User: The target is a DsbA family protein from Alphaproteobacteria, possibly a single domain of it. Where does this 63-residue minibinder sit on it?

Target: MSESRDVIYIGDPQCSWCWGIAEEMKKIQTFVTGHDMNFTIIVGGLRVGGGQAWDAEFKDMLRHHWQQVNQRSGQPFDYGLFDLPEFDYDTEPSCRAVVTAKNLIVNSDLTVDSLLDFFVAIQHKFYVGNQDPKQLEFYASICSDLGLDFAEFSKLYQSEDIKGQTTAEFNITRNWGVSGYPTILYTDGKQLYMVSSGFQKADSIIENMQQLIGLA

Starting binder: RIRFTIEWLEEEAERKGLPPQVALGMFMLYRRLGFITPEEFDDALDRLIERHPDPEYERYRRR

Co-folded model of the target and the binder:
């Protein structure tokens, strides 16, 4: 019997390059599940706890990054967020929403593909819709669209268990030496291999993955 | 060098002073990824409960 093989997407829904790779990641998921491998998401926590002043310097830096992502990836952005006088850019809440959705999907009849759909829905509402993922009601439409019970989501999202699991994912990714997002890893349960780091096209990532599988 | 043993996770949680629910989450992730066995997980859970008694942790035991 072959051992379980896992492809791990390490990201943060409020990392602009994770939004940039979203269409490529959908292709990667299709390849992975089509080859009897598990696909999962682990959240890295780009800006846990926020606290950076929403001043002109920070806004200019982010605007420049979003423009670079748009140019390289073609992903759409709305820049209306930068017109807000205040915004605490804390990514723990959206990371925790992903961990919440992951827990609900595992205990449901939904496919594992639903987790990436949830992740991308956060990105679209944030980068294109300029809605605030720190607000609980942000997730209501996403839950409805994907067949998740929002009341059940809300209860779990606010629990100490999910907060703990989310922080555990942050700690594990740092222990693994992952310092940038998106990052894609492969494991056969015995070793952990870097497939890619940063924005790359799906075909390039899949080629790297196929070479690693042959070496495993 | 990345380590995939339950002992290493326990040492990391202790070294960093991580709350028990965070340590538990790390054990759960390693079990899900196949880095540790269900038996190794249950043993770690027993040690965690011994140091941080909480009846709710029993629900995470092997299923």
């Amino acid at each position: 019997m072959s051992e379980s093989r896992d492809v791990i997407y390490i990201g943060d829904p409020q990392c602009s390059w994770c939004w940039g790779i979203a269409e490529e990641m959908k292709k990667i998921q299709t390849f992975v599940t089509g080859h009897d491998m598990n696909f999962t998401i682990i959240v890295g926590g780009l800006r846990v706890g926020g606290g950076q002043a929403w001043d002109a310097e920070f806004k200019d830096m982010l605007r420049h990054h979003w423009q670079q992502v748009n140019q390289r990836s073609g992903q759409p952005f709305d820049y209306g967020l930068f017109d807000l006088p205040e915004f605490d850019y804390d990514t723990e809440p959206s990371c925790r929403a992903v961990v919440t959705a992951k827990n609900l999907i595992v205990n449901s009849d939904l496919t594992v593909d639903s987790l990436l759909d949830f992740f991308v829905a956060i990105q679209h509402k944030f980068y294109v819709g300029n809605q605030d993922p720190k607000q609980l009601e942000f997730y209501a439409s996403i839950c409805s669209d994907l067949g998740l019970d929002f009341a059940e989501f809300s209860k779990l999202y606010q629990s100490e268990d999910i907060k703990g699991q989310t922080t555990a994912e942050f700690n594990i990714t740092r222990n693994w030496g992952v310092s940038g997002y998106p990052t894609i890893l492969y494991t056969d349960g015995k070793q952990l291999y870097m497939v890619s780091s940063g924005f790359q096209k799906a075909d390039s990532i899949i080629e790297n993955m196929q070479q690693l599988i042959g070496l495993a | 060098r990345i380590r995939f043993t339950i002992e290493w996770l326990e040492e990391e949680a202790e070294r960093k002073g991580l709350p028990p629910q965070v340590a538990l989450g790390m054990f759960m992730l390693y079990r899900r990824l196949g880095f540790i066995t269900p038996e190794e997980f249950d043993d770690a859970l027993d040690r965690l409960i011994e140091r941080h008694p909480d009846p709710e942790y029993e629900r995470y035991r092997r299923r």

Model: The site runs along a target helix from E160 to W176 and takes in nearby strand residues, including I8 and I42, and the stretch from T187 to L192. The binder lays its second helix across this surface, flanked by loops and by its first and fourth helices. All structures and outcomes here are computed predictions, with no lab measurement behind them.

User: Call the best design so far the parent. Would you expect F to L at position 4, W to Y at position 8 and Q to T at position 21 to help the binder engage?

Model: Yes, they are predicted to help. The smaller L4, in a loop, keeps target Q191 and L192 but loses K190. In the first helix, Y8 rests against target N175 as tryptophan does, and binder E12 joins it. In the second, T21 only grazes target G164, where glutamine packs. Smaller side chains may let the binder settle better, though no single mutation can be credited. This design becomes the parent.

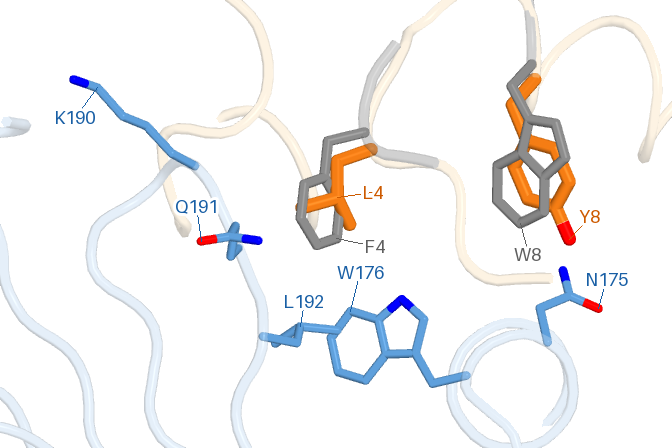
F to L at position 4 and W to Y at position 8 near target N175, Q191 and L192, with old side chains gray, new ones orange and target residues blue. In every panel, a dashed line is a polar contact in that particular model; the text goes by what most predictions agree on, which may be fewer bonds.

User: Estimate whether L to F at position 4, L to Y at position 18 and F to L at position 35 improve, impair or maintain binding.

Model: They are predicted to impair it, so the parent stays. All three sit in loops. F4 regains target K190, and Y18 adds a hydrogen bond to target N171. However, L35 loses target T187 and L192, and binder M28 leaves target Q165. Leucine may lack the ring's reach, though restoring F4 could also contribute.

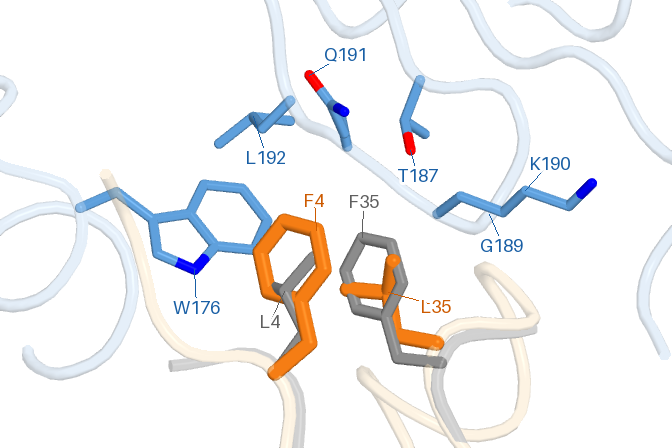
L to F at position 4 and F to L at position 35, with target W176, T187, K190 and L192.

User: Would one anticipate weaker predicted binding with L to V at both positions 4 and 29?

Model: No, comparable binding is predicted, and the parent is kept. V4 has no lasting contact, while V29, in the second helix, holds target I172 but no longer reaches I42. Elsewhere, binder F35 trades target W176 for K190, binder L33 gains target T187, and binder E12 and L18 lose their contacts. The gains may offset the losses, or the lost contacts may matter little.

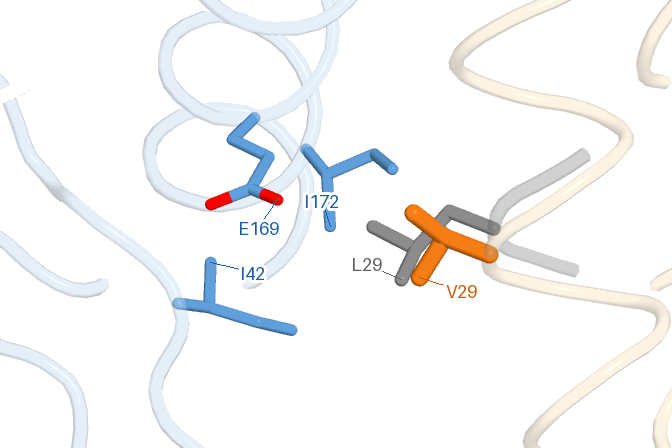
L to V at position 29, with target I42, E169 and I172.

User: Is the design with L to P at position 29 and F to L at position 35 expected to bind more tightly than the parent?

Model: No, predicted binding is far weaker, and both mutations are dropped. In the parent, L29 touches target I42 and I172, and F35 spans target W176, T187, G189 and L192. The new design has no reliable placement to compare. Proline lacks a backbone amide hydrogen and plausibly disrupts the second helix, on top of the loss of the ring at 35.

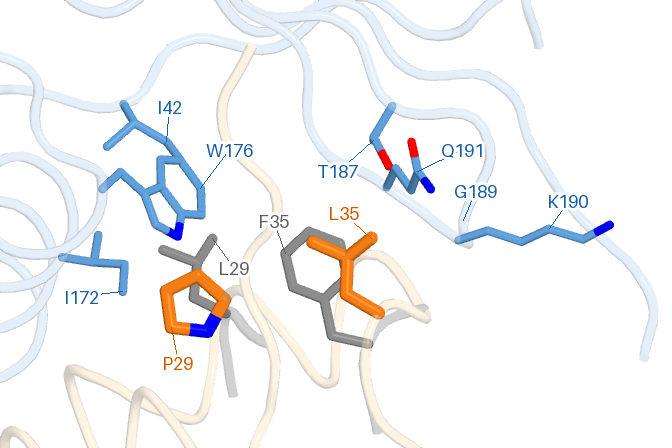
L to P at position 29 and F to L at position 35, with target I42, I172 and W176.

User: Do K to H at position 16 and M to R at position 26 leave binding unchanged?

Model: No, computed binding drops sharply, so the parent stands. H16, in the first helix, loses lysine's hydrogen bond to target N171. R26, in the second, keeps target A168 but loses I172, and binder L4, E12 and L18 also shed contacts. A bulky, charged arginine probably suits this nonpolar patch poorly, although the two mutations are not separated.

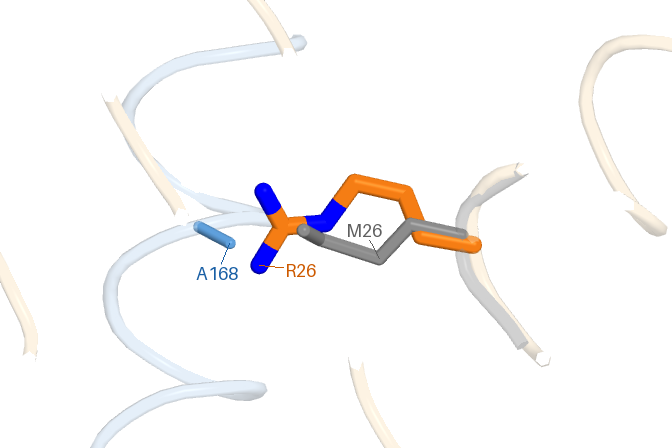
M to R at position 26 beside target A168, with the old binder laid onto the new pose.

User: State whether Y to Q at position 30, F to L at position 35 and Y to L at position 60 are favourable or unfavourable.

Model: Strongly unfavourable in the prediction, and none is retained. The parent's Y30, in the second helix, lies against target I172 and W176 and hydrogen-bonds to the latter. Its Y60, in the fourth helix, hydrogen-bonds to target D161. No dependable pose emerges for the new design, perhaps because removing three aromatic rings strips away too much packing.

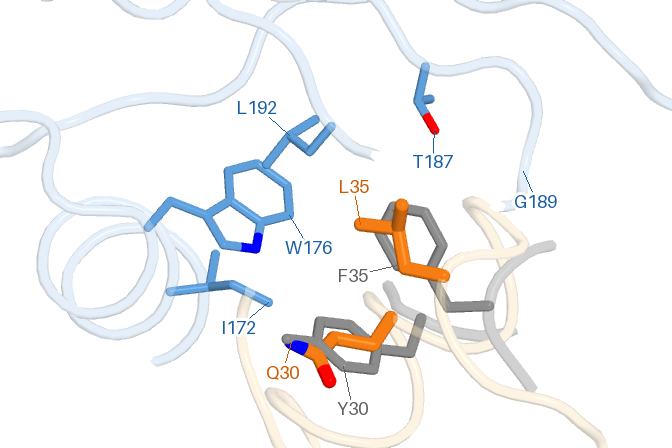
Y to Q at position 30 and F to L at position 35, with target I172, W176 and T187.

User: Would you expect M to L at position 28 and L to I at position 29 to help?

Model: Yes, modelled engagement improves, making this the new parent. Both sit in the second helix. L28 keeps methionine's contact with target Q165. I29 gives up target I42 and lies against A168, E169 and I172, while binder L4 slips off target L192. Isoleucine branches nearer the backbone and may fit the target helix more snugly, but either mutation could supply the gain.

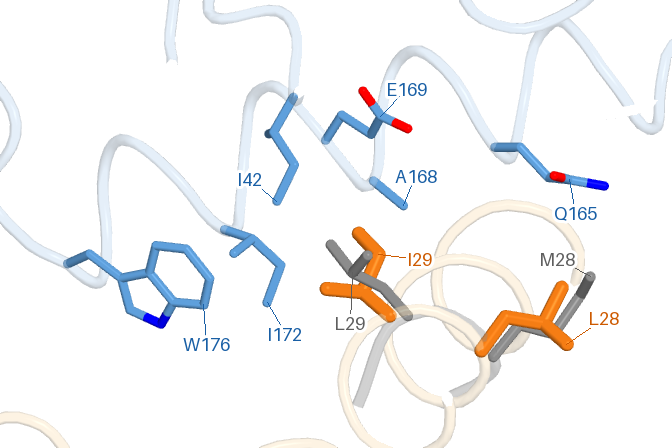
M to L at position 28 and L to I at position 29, with target I42, Q165, A168, E169 and I172.

User: Estimate the effect of M to Q at position 26 with P to Q at position 38.

Model: They are expected to maintain binding, and the parent is unchanged. Q26 covers target A168 and I172 as methionine does, suggesting that an uncharged polar chain of similar length can serve. Position 38, in the third helix, has no stable target contact either way. Binder K16 loses its hydrogen bond to target N171 at no apparent cost.

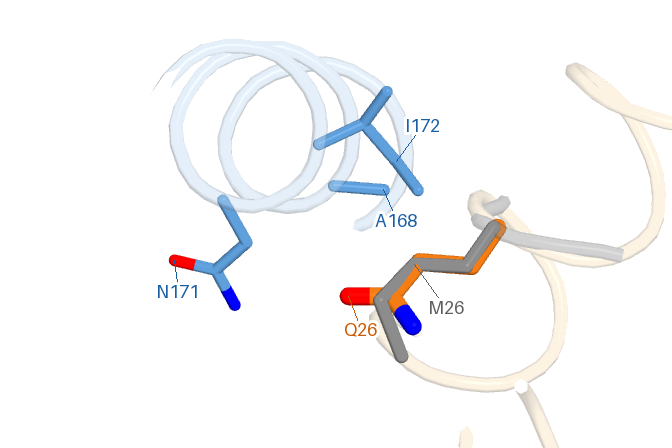
M to Q at position 26, with target A168, N171 and I172.

User: Would one anticipate weaker predicted binding from L to Q at position 4, L to M at position 33 and G to L at position 34?

Model: Yes, binding is predicted to be much weaker, so the design is set aside. In the parent, L4 touches target Q191, L33 at the end of the second helix nestles against target D6, I8 and W176, and loop residue G34 brushes target G189. The new design cannot be placed with confidence. Glycine may permit a turn that leucine resists, but the cause is unresolved.

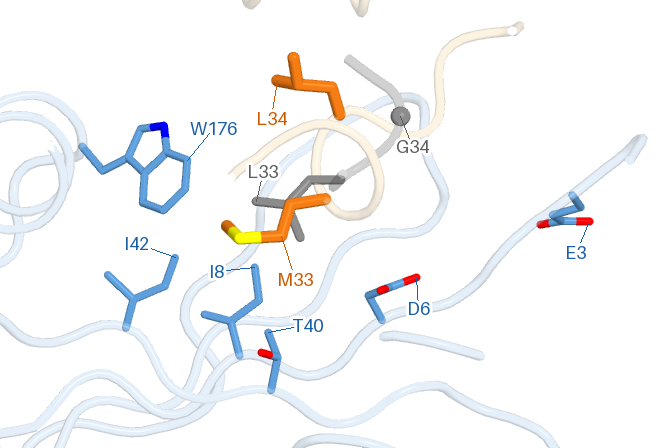
L to M at position 33 and G to L at position 34, with target D6, I8 and W176.

User: Does G to E at position 34 with F to Y at position 35 give tighter modelled binding?

Model: No, binding is predicted to be far weaker, and the parent remains. The pose shifts, and E34 finds no steady partner. Y35 hydrogen-bonds to target D6 and keeps G189, but leaves W176, T187 and L192. The hydroxyl may draw the ring away from its nonpolar seat, or replacing glycine may reshape the loop.

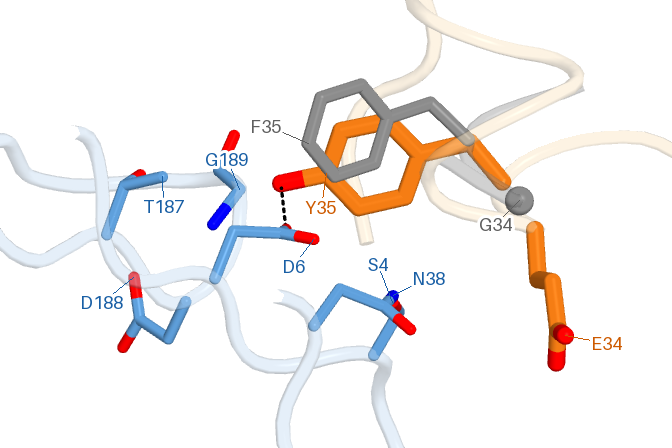
G to E at position 34 and F to Y at position 35 near target D6, T187 and G189, with the old binder laid onto the new pose.

User: Do L to N at position 33 and F to T at position 35 leave binding unchanged?

Model: No, expected binding falls steeply, and neither is kept. The parent's L33 and F35 both press on target W176. Their smaller, polar replacements yield no trustworthy pose, consistent with this patch needing hydrophobic cover.

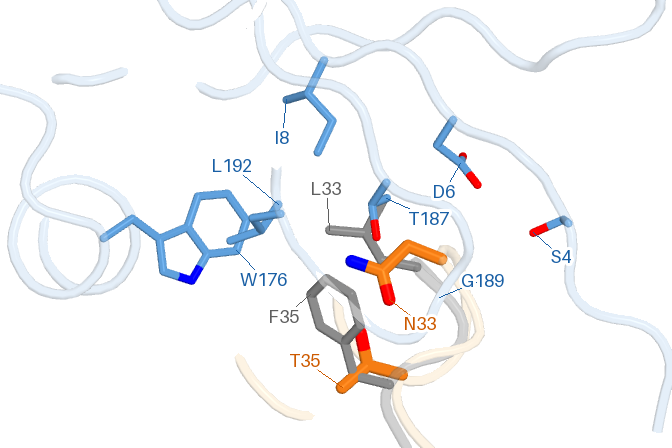
L to N at position 33 and F to T at position 35 near target I8, W176 and L192, with the variant laid onto the parent's pose.

User: Is I to L at position 29 with Y to M at position 30 favourable or unfavourable?

Model: Very unfavourable as modelled, so the parent holds. L29 returns to target I42 and I172, while M30 loses target W176 and scarcely reaches I172. Binder F35 also leaves W176, and binder L4 and K16 lose their contacts. Since earlier parents accommodate L29, the missing tyrosine ring is the likelier cause.

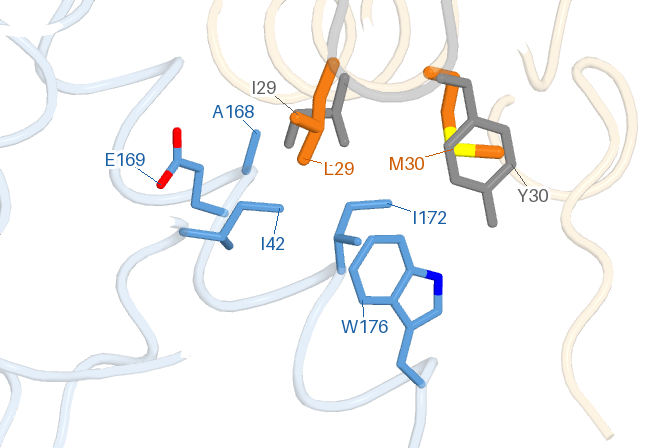
I to L at position 29 and Y to M at position 30, with target I42, I172 and W176.

User: Would you expect V to M at position 22 and Y to D at position 30 to help?

Model: No, they are predicted to hinder engagement severely and are discarded. The parent's V22, in the second helix, fits against target G164, T167 and A168. Methionine may crowd that spot, and aspartate would bring a charge to target I172 and W176. Without a credible new pose, both explanations are tentative.

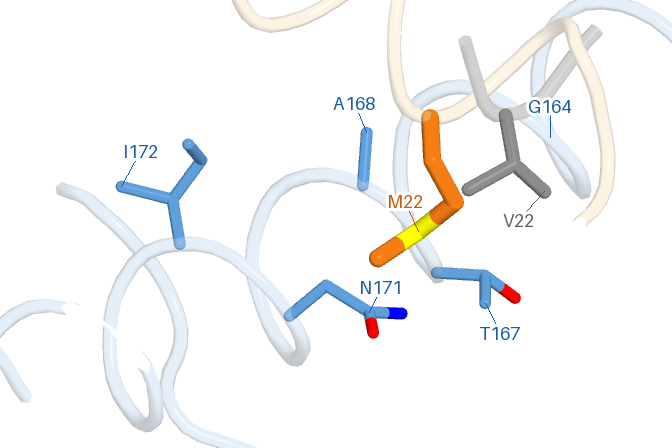
V to M at position 22 near target G164, T167 and A168, with the variant laid onto the parent's pose.

User: Estimate what G to E at position 17 and L to Y at position 18 do to binding.

Model: They are predicted to maintain it, and the parent carries on. Loop position 17 has no lasting target contact before or after. Y18 leans on target N171, which leucine only skims, while binder K16 loses its hydrogen bond to that residue. One contact may simply replace the other.

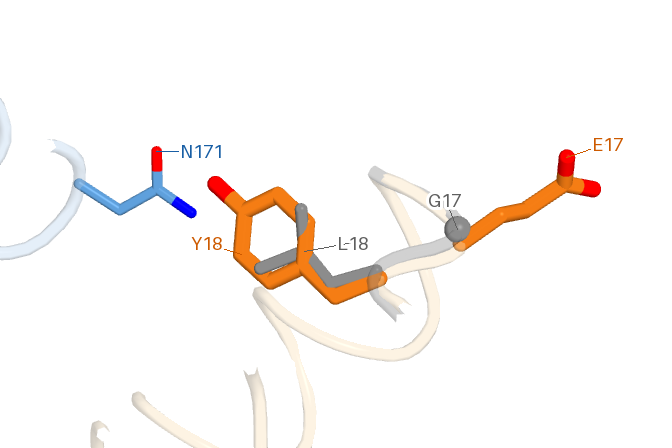
G to E at position 17 and L to Y at position 18, with target N171.

User: Would one anticipate weaker modelled binding with V to M at position 22 and R to I at position 59?

Model: Yes, modelled binding is far weaker, and neither is adopted. M22 keeps target G164 and T167 but loses A168. In the fourth helix, I59 cannot make arginine's salt bridge to target D161, and binder Y30 also comes off target W176. Lost charge pairing, a poorer fit at 22, or both could be responsible.

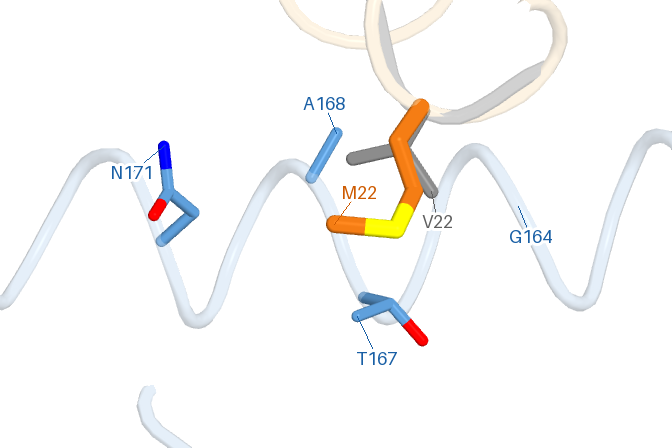
V to M at position 22, with target G164, T167 and A168.

User: Which design is best overall?

Model: The one carrying F to L at position 4, W to Y at position 8, Q to T at position 21, M to L at position 28 and L to I at position 29. It is predicted to bind far better than the start, with a confidently modelled interface.

Final binder: RIRLTIEYLEEEAERKGLPPTVALGMFLIYRRLGFITPEEFDDALDRLIERHPDPEYERYRRR

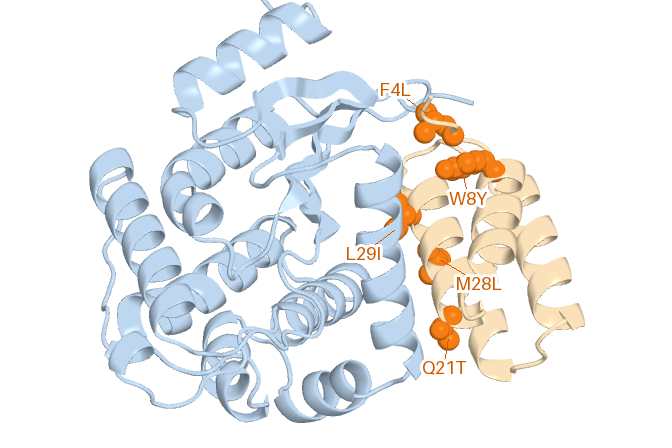
The whole final complex, with the target pale blue, the binder pale orange and side chains that differ from the start as orange spheres.

User: What does this target want from a binder?

Model: The predictions favour a largely nonpolar helix face along target G164 to W176: compact V22, an uncharged methionine or glutamine at 26, L28 paired with I29, and aromatic Y30. Beyond it, they favour hydrophobic L33 and F35 around target W176, with glycine between them. Binder R59 and Y60 supply a salt bridge and a hydrogen bond to target D161. Binder positions 17, 18 and 38 look more tolerant.

The predictions disfavour designs that put proline in the second helix, add charge at 26 or 30, replace G34, Y30 or F35, or lose the salt bridge. Because every design changes several residues together, these preferences for individual positions remain inferences.